Reading a nanobody interface one change at a time: a DUF5615 domain protein from Bryobacterales

The target is a DUF5615 domain-containing protein from Bryobacterales, and the binder is a nanobody, numbered here sequentially from its first residue.

Target: MRIRFQADADLDPDIGRGILRREPAIDWRPAKGFIADATPDPEVLRFAADNGRVLVSGDVSTIPRHFAAFIATRTSPGVILIPSRATVGYVIEKLLLTWLSWIAEDIENQIWWLPG

Starting nanobody: EVQLVESGGGLVQPGGSLRLSCAASGRTISTYDMAWFRQAPGQEREFVAGIDPKGRLLLYADSVRGRFTNSRDNSKNTLYLQMNSLRAEDTAVYYCAAARADDDYFGFYEDDFDYWGQGTLVTVSS

The predicted pose of the binder on its target:
């Protein structure tokens, strides 16, 4: 099954716009209208999991620990973490390659650190 | 103090496999976040894989996911990195690192880790 994405509230919206411009077939859900600012990490993880979406987040500080607690009791579609120093263009390219190269089963219950 | 000693490095052909071990002493690592980093010649040290105390948090750098598997055996006080489908660009010194897991943070940068091994060399060459 192809990966379906959920942007976290603090992710630069130019990332999602750039991805969809390059590949309209990607199922990308923006945060606006779905995840409010300041939503606690456990609720964000639950929302993404309830919708079968991989969370894309720049919150490298707290997501990993909350994720570990989350997957102790239920399956997560996974998380992709974006470091603050990565450029929008680099992130778009890496997410496009990820969507083309991998399926939803590959990232289930994992966090992928995007730099590389 | 935690002392970390990596082993299992060596020379391997592209497409081959190696299993790295990191033996810990001084304290049990059962309450520590553990990670592998690597440094190729002329490059900065980069994050490879991370694992939380219970082995549930599976963190991988983009360049190694699908090929490397991080695991731990707390009863042996040891961290492992299974490396499959090795490529020339995986040539590096591989370091084991540890940090206490008593805050709401897992590290991805050198400065996030308190204890380091001396490294083990992996060379992927035809």
């Amino acid at each position: 099954m192809r990966i379906r994405f959920q942007a976290d509230a603090d992710l630069d919206p130019d990332i999602g716009r750039g991805i969809l411009r390059r590949e309209p077939a990607i199922d990308w859900r923006p945060a606006k209208g779905f995840i409010a600012d300041a939503t606690p990490d456990p609720e964000v993880l639950r929302f993404a999991a309830d919708n079968g979406r991989v969370l894309v987040s720049g919150d490298v500080s707290t997501i990993p620990r909350h994720f570990a607690a989350f997957i102790a009791t239920r399956t997560s579609p996974g998380v992709i973490l974006i470091p603050s120093r990565a450029t929008v263009g680099y992130v778009i390219e890496k997410l496009l390659l990820t969507w083309l190269s991998w399926i939803a089963e590959d990232i289930e219950n994992q966090i992928w650190w995007l730099p590389g | 103090e935690v002392q970390l000693v990596e082993s299992g490095g060596g020379l391997v052909q592209p497409g081959g496999s190696l299993r790295l071990s990191c033996a810990a002493s001084g304290r049990t690592i059962s309450t520590y976040d553990m990670a592998w980093f690597r440094q190729a010649p002329g490059q900065e040290r980069e994050f490879v894989a991370g694992i939380d105390p219970k082995g549930r948090l599976l963190l991988y750098a983009d360049s190694v996911r699908g090929r490397f598997t991080n695991s731990r055996d707390n009863s042996k006080n040891t961290l492992y990195l299974q490396m499959n489908s090795l490529r020339a660009e995986d040539t590096a010194v591989y370091y084991c690192a540890a940090a206490r897991a008593d805050d709401d943070y897992f590290g991805f940068y050198e400065d996030d880790f308190d204890y380091w091994g001396q490294g083990t060399l992996v060379t992927v060459s035809s």

Every structure and every verdict below comes from computation, and no laboratory measurement stands behind any of them.

The first variant carried Asp104→Thr, in the nanobody's CDR3 loop. It was predicted to bind far better than the starting design, and it became the best design so far. Asp104 had sat close to Ser61, Thr62 and Arg65 of the target without making a firm contact; Thr104 stayed near Arg65 only. Elsewhere, the binder's Leu59 now also touched the target's Pro64. These are small shifts for so large a predicted gain, and giving up a negative charge near a target arginine would not obviously help. The contacts leave the improvement mostly unexplained.

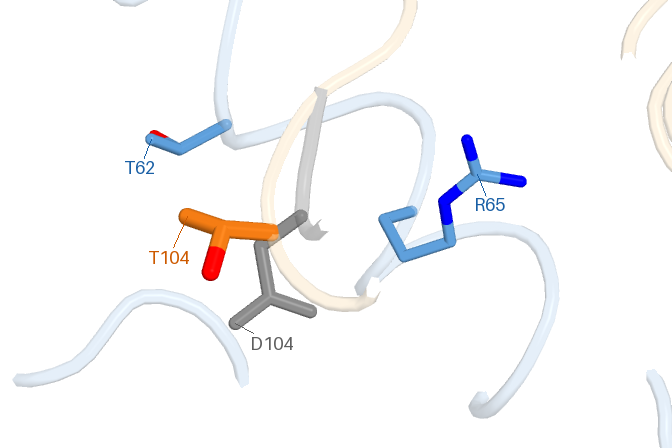
Close-up of Asp104→Thr, with the old side chain in gray, the new one in orange and the target's Thr62 and Arg65 in blue. The close-ups each come from a single predicted structure, whose polar contacts are dashed; the text counts only contacts that most of the models share.

Next came Tyr105→Asn, one position further along CDR3. The modelled interface deteriorated severely, so the change was dropped. Tyr105 had rested against Ser61 and Thr62 of the target, while its backbone formed a hydrogen bond to the target's Arg65. With Asn105 the model no longer settled on a dependable placement, and those contacts could not be counted on. Asparagine is smaller than tyrosine and lacks its ring, but the model does not show whether that is what undid the interface.

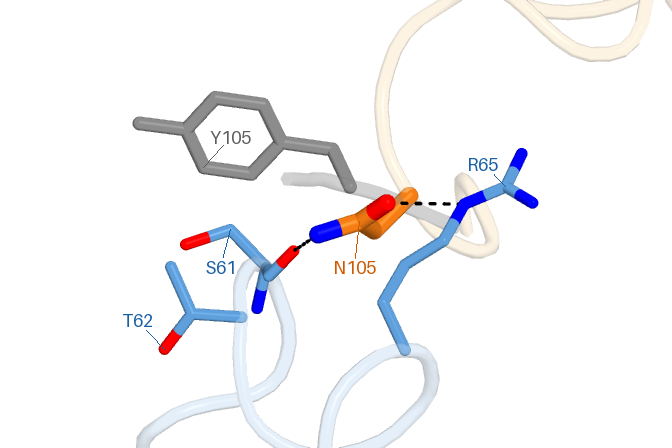
Close-up of Tyr105→Asn, with the target's Ser61, Thr62 and Arg65.

Phe108→Asp followed, again in CDR3. This was predicted to be highly damaging, and the best design so far stayed as it was. Phe108 had been buried among Val60, Pro64, Leu81 and Trp113 of the target, a thoroughly nonpolar group. The model found no reliable position for the nanobody once Asp108 was there. The likely reason is charge: an aspartate pressed against such greasy neighbors would have to give up water and get nothing back.

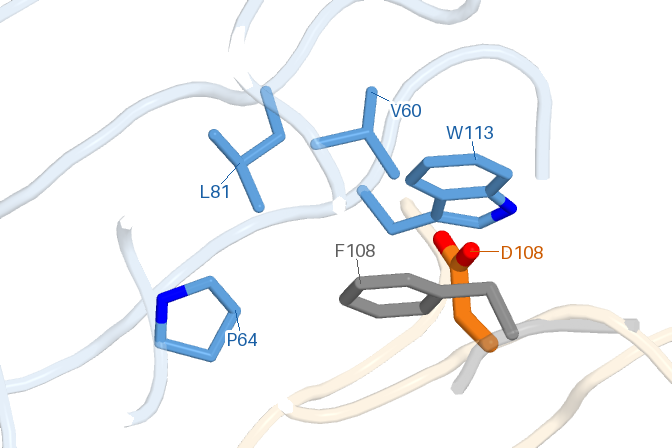
Close-up of Phe108→Asp, with the variant laid onto the earlier design's pose and the target's Val60, Pro64, Leu81 and Trp113 shown.

The next variant had Phe113→Trp, near the end of CDR3. It was predicted to be tolerated, with binding about the same as before, and it was not carried forward. Neither Phe113 nor Trp113 of the binder made a steady contact with the target. One large aromatic side chain replaced another away from the interface, which fits the flat result.

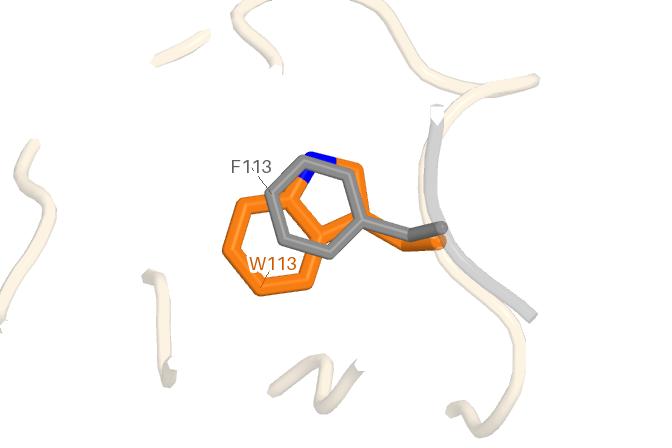
Close-up of Phe113→Trp, a position with no target residue close enough to be drawn.

Position 108 was then changed a second time, with Phe108→Trp. The predicted effect was strongly negative, and phenylalanine was kept. The side chain it replaced was the one lodged among the target's Val60, Pro64, Leu81 and Trp113, and with tryptophan there the model lost its confident arrangement. Tryptophan is also aromatic and mostly nonpolar, so greasiness alone does not secure this site. Its larger size may be the problem.

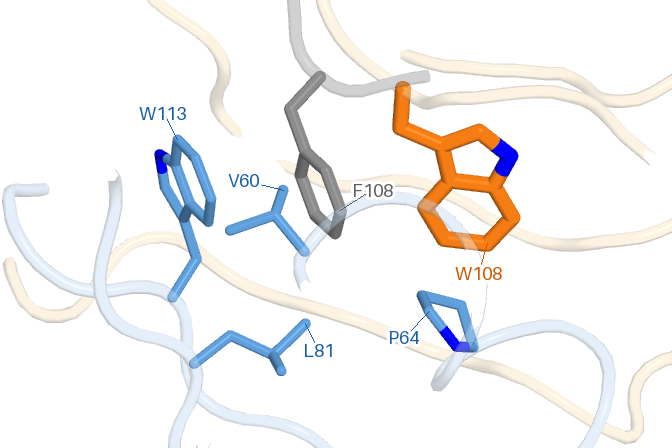
Close-up of Phe108→Trp, with the variant laid onto the earlier design's pose and the target's Val60, Pro64, Leu81 and Trp113 shown.

Phe106→Asp moved to another CDR3 phenylalanine. The variant was predicted to bind far worse and was set aside. Phe106 had lain against the target's Pro64, and Asp106 left the model without a trustworthy pose. A charged side chain is a poor partner for the nonpolar face of a proline, which probably accounts for at least part of the loss.

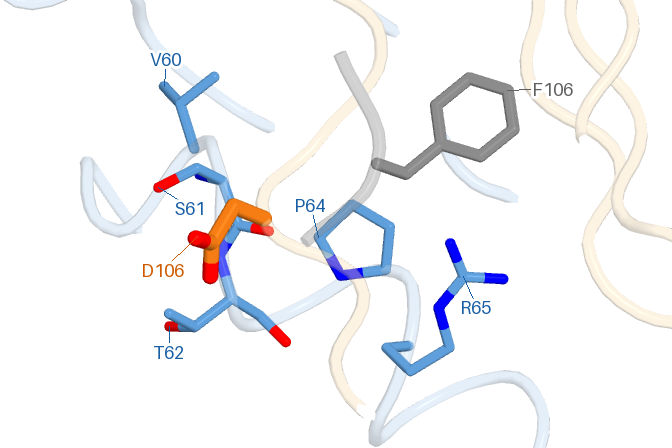
Close-up of Phe106→Asp, with the variant laid onto the earlier design's pose and the target's Val60, Ser61, Thr62, Pro64 and Arg65 shown.

Leu57→Met turned to CDR2. Here too the modelled interface deteriorated by a wide margin, and leucine stayed. Leu57 had touched Pro64, Phe67, Ala68 and Ile111 of the target; Met57 kept Pro64 and Ile111 but lost Phe67 and Ala68. Both side chains are nonpolar, so the difference probably lies in shape, with methionine's longer, unbranched chain filling the space less well.

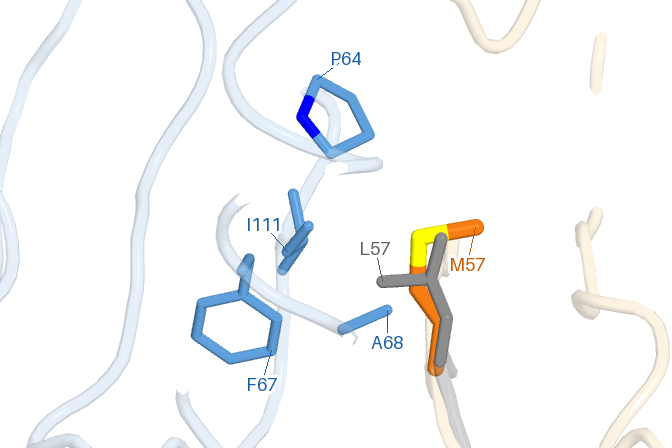
Close-up of Leu57→Met, with the target's Pro64, Phe67, Ala68 and Ile111.

Phe108→Leu gave position 108 a smaller nonpolar side chain. It was predicted to bind better, and it was carried forward into a new best design so far. Phe108 had met Val60, Pro64, Leu81 and Trp113 of the target, whereas Leu108 held on to just Val60 and Trp113. The improvement therefore came with fewer contacts, not more. Leucine keeps the nonpolar character while taking up less room, which may ease the fit.

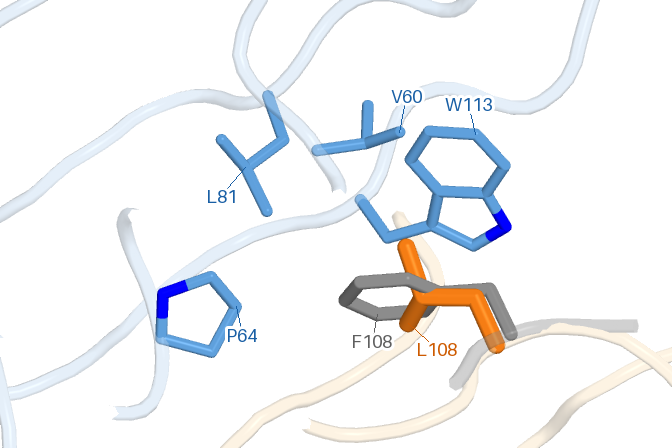
Close-up of Phe108→Leu, with the target's Val60, Pro64, Leu81 and Trp113.

Arg100→Glu reversed a charge near the start of CDR3. The variant was predicted to bind worse, so arginine was retained. Neither Arg100 nor Glu100 had a steady contact with the target, and the interface itself offers no explanation. One possibility is that the extra negative charge sat badly in a loop already rich in aspartates.

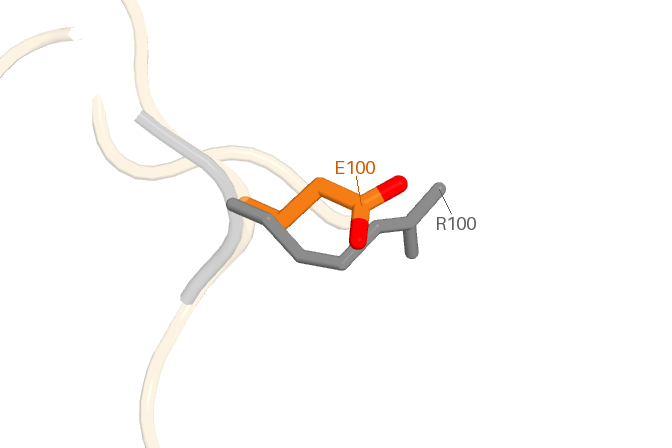
Close-up of Arg100→Glu, a position with no target residue close enough to be drawn.

Leu57→Ile came back to the CDR2 leucine. This change was predicted to be damaging, and it was not kept. In the best design so far, Leu57 touched Pro64 and Ile111 of the target. Ile57 kept Pro64, picked up Arg65 and Ala68, and let go of Ile111, while the neighboring Arg56 of the binder gained contacts with the target's Ala68 and Ile71. More contacts did not make a better predicted interface. Isoleucine has the same atoms as leucine but branches closer to the backbone, so shape is again the likely cause.

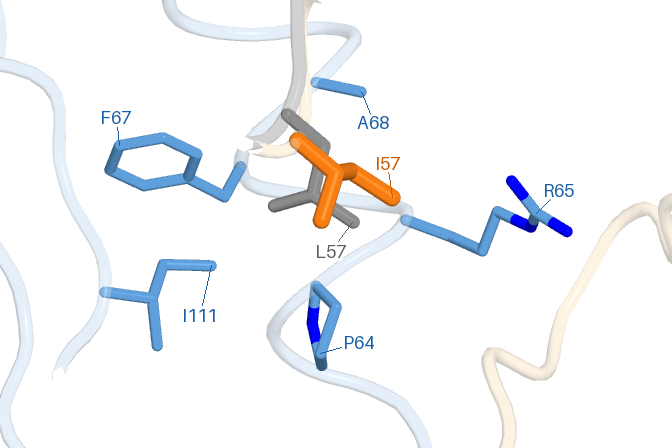
Close-up of Leu57→Ile, with the target's Pro64, Arg65, Phe67, Ala68 and Ile111.

Phe113→Trp was then tried again, now on the design carrying Thr104 and Leu108. Once more there was no real change in predicted binding, and the best design so far stood. Residue 113 of the binder still had no steady contact with the target before or after. The only difference was at a distance, where the binder's framework Arg65 now also rested on the target's Thr98. The repeat supports the view that this position has little influence on the interface.

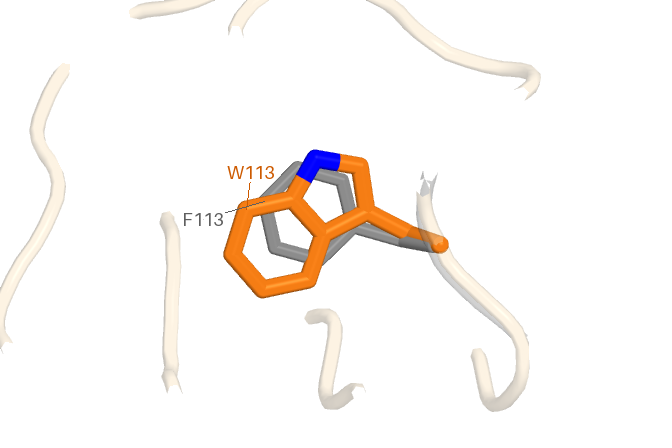
Close-up of Phe113→Trp in the later design, again with no target residue close enough to be drawn.

Three CDR3 changes came together in the next variant: Tyr105→Thr + Asp111→Gly + Phe113→Trp. The modelled interface improved, and all three were carried forward. Thr105 kept the contact with the target's Ser61 and the backbone hydrogen bond to its Arg65, both of which Tyr105 had made. Residues 111 and 113 had no steady target contact in either design. The binder's Phe106 gained a hydrogen bond, backbone to backbone, with the target's Ser61. Because Phe113→Trp had been neutral by itself, the gain probably owes more to the other two changes or to the combination, but nothing here separates them.

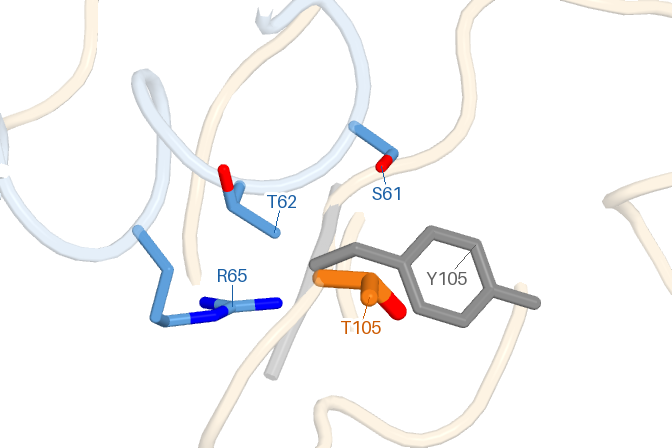
Close-up of Tyr105→Thr, with the target's Ser61, Thr62 and Arg65.

Another trio followed, Asp52→Thr + Pro53→Thr in CDR2 and Ala101→Gly in CDR3. Together they were predicted to be severely damaging, and none was kept. All three original residues had sat near the target's Arg65, with Asp52 also near Ala68, but only in loose contact. In the variant no dependable pose remained. Losing a negative charge close to the arginine may have contributed, though the three changes cannot be told apart.

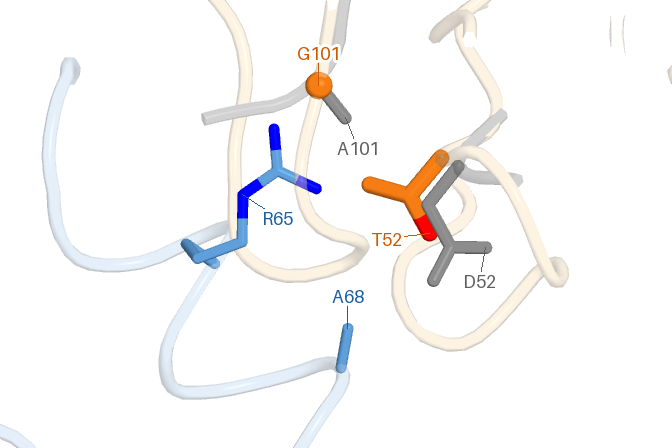
Close-up of Asp52→Thr and Ala101→Gly, with the variant laid onto the earlier design's pose and the target's Arg65 and Ala68 shown.

Leu59→Ser went back to CDR2. It was predicted to bind far worse, and leucine remained. Leu59 had been in contact with the target's Ile111, one nonpolar side chain against another. Serine is small and polar and can offer little to an isoleucine, which would fit the model's failure to find a convincing arrangement.

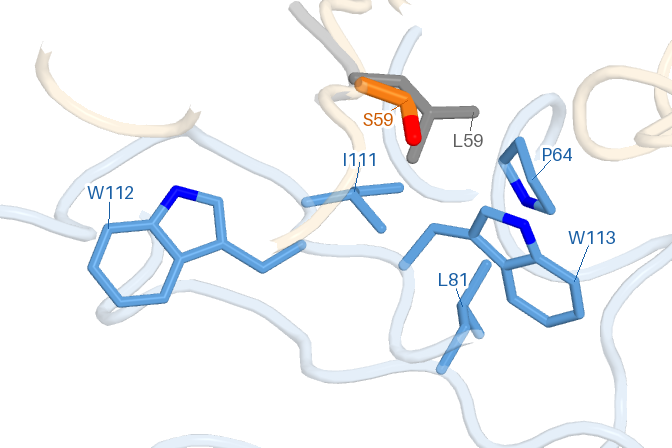
Close-up of Leu59→Ser, with the variant laid onto the earlier design's pose and the target's Pro64, Leu81, Ile111, Trp112 and Trp113 shown.

Leu57→Phe put an aromatic ring at the CDR2 position already tried as methionine and isoleucine. The predicted effect was strongly negative, and leucine was kept again. Leu57's contacts with Pro64 and Ile111 of the target were no longer modelled with any confidence. Phenylalanine is nonpolar but bulkier, so it may simply not fit.

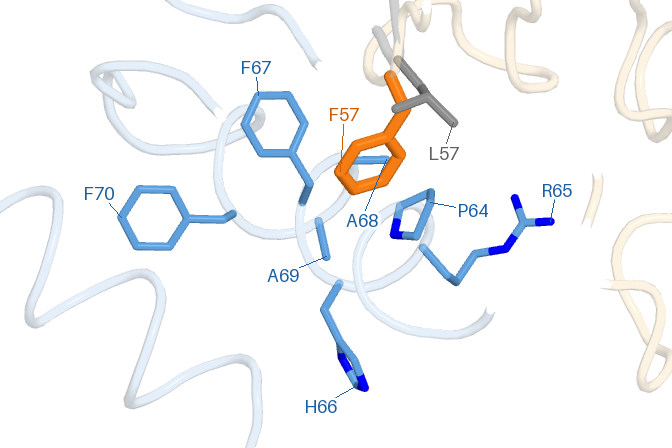
Close-up of Leu57→Phe, with the variant laid onto the earlier design's pose and the target's Pro64, Arg65, His66, Phe67, Ala68, Ala69 and Phe70 shown.

Asp33→Arg was a charge reversal in CDR1. The modelled interface deteriorated drastically, and the change was rejected. Asp33 had formed a salt bridge with the target's Arg65. Arg33 would place a positive charge where that partner had been, so repulsion in place of attraction is the probable reason the model lost its confident pose.

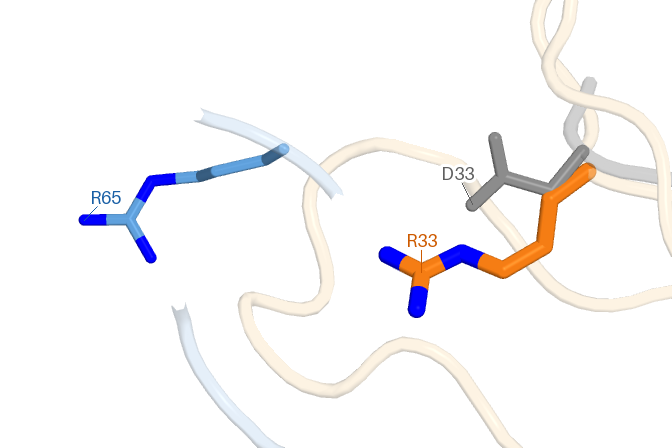
Close-up of Asp33→Arg, with the target's Arg65.

Phe106→Gln tested an uncharged polar side chain at position 106. It was predicted to be highly damaging, and phenylalanine stayed. Phe106 had been touching the target's Pro64 and sharing a backbone-to-backbone hydrogen bond with its Ser61; neither could be relied on with Gln106. As with aspartate here, the likely fault is polarity against a nonpolar proline, so the absence of a charge was not enough to rescue the site.

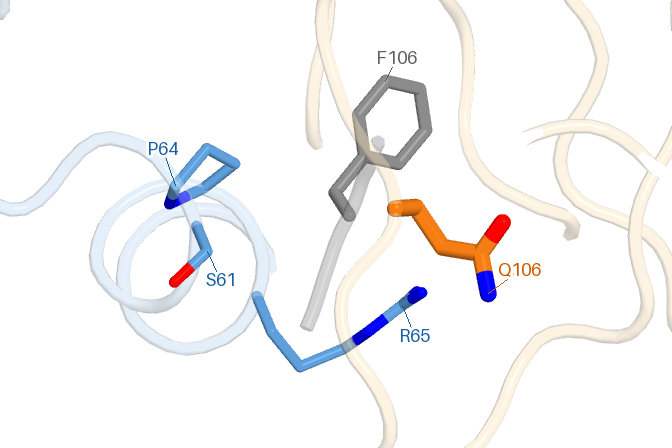
Close-up of Phe106→Gln, with the variant laid onto the earlier design's pose and the target's Ser61, Pro64 and Arg65 shown.

The next variant combined Leu58→Ile in CDR2 with Ala101→Met + Thr105→Ser in CDR3. It was predicted to bind far worse, and the best design so far was left unchanged. Yet its listed contacts looked healthy. Ile58 kept the backbone hydrogen bond with the target's Ile111 and added contact with Gln110, Met101 now lay against Arg65, and Ser105 preserved both of Thr105's interactions. The one loss was between the binder's Tyr60 and the target's Gln110. The contacts do not explain the size of the drop, and no single change can be blamed.

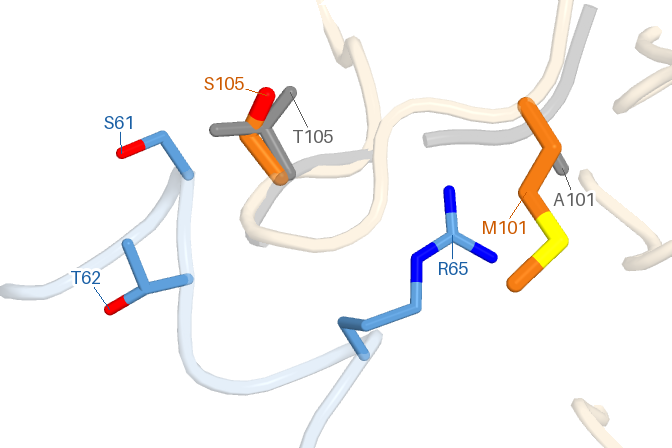
Close-up of Thr105→Ser and Ala101→Met, with the target's Ser61, Thr62 and Arg65.

The best design overall was therefore the one carrying Asp104→Thr, Phe108→Leu, Tyr105→Thr, Asp111→Gly and Phe113→Trp, and it was predicted to bind far better than the starting nanobody.

Final nanobody: EVQLVESGGGLVQPGGSLRLSCAASGRTISTYDMAWFRQAPGQEREFVAGIDPKGRLLLYADSVRGRFTNSRDNSKNTLYLQMNSLRAEDTAVYYCAAARADDTTFGLYEGDWDYWGQGTLVTVSS

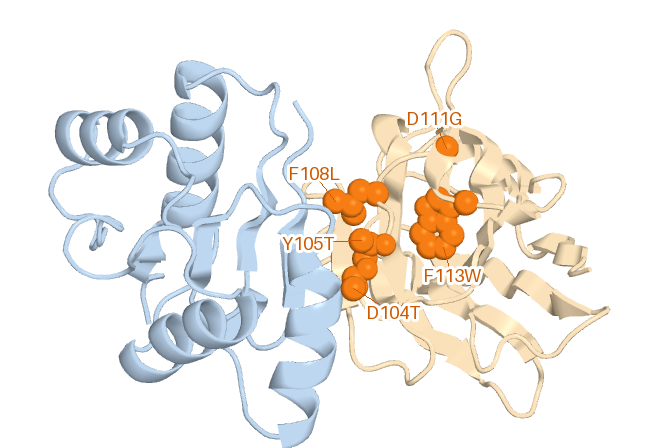
The whole final complex, with the target in pale blue, the binder in pale orange and the side chains that differ from the start as orange spheres.

What the predictions favor on this target is a set of well-fitted nonpolar side chains, held in place by a few charges and backbone hydrogen bonds. Position 57 wants leucine, against the target's Pro64 and Ile111: methionine, isoleucine and phenylalanine were all predicted to be worse. Position 59 also favors leucine, facing Ile111, although only serine was tried against it. At position 106, phenylalanine suits Pro64, and both polar replacements failed. Position 108 needs a nonpolar side chain of modest size beside Val60 and Trp113; leucine was preferred to phenylalanine, while tryptophan and aspartate did badly.

Charge matters around the target's Arg65. An acidic residue at position 33 pairs with it, and an arginine there should be avoided. That is no license to add acid everywhere, since threonine was strongly preferred to aspartate at position 104, and glutamate at position 100 was predicted to hurt. The binder's Asp62, which pairs with the target's Lys94, was never varied, so its importance is only suggested by its contacts.

Other lessons are less certain. At position 105, asparagine was harmful by itself, threonine belonged to a favorable trio and serine to an unfavorable one. Positions 52, 53, 58, 101 and 111 were changed only in combination, so their separate effects are unknown. Position 113 accepts phenylalanine or tryptophan with little predicted difference. The count of contacts is a weak guide too: Leu108 improved the prediction with fewer, and Ile57 worsened it with more.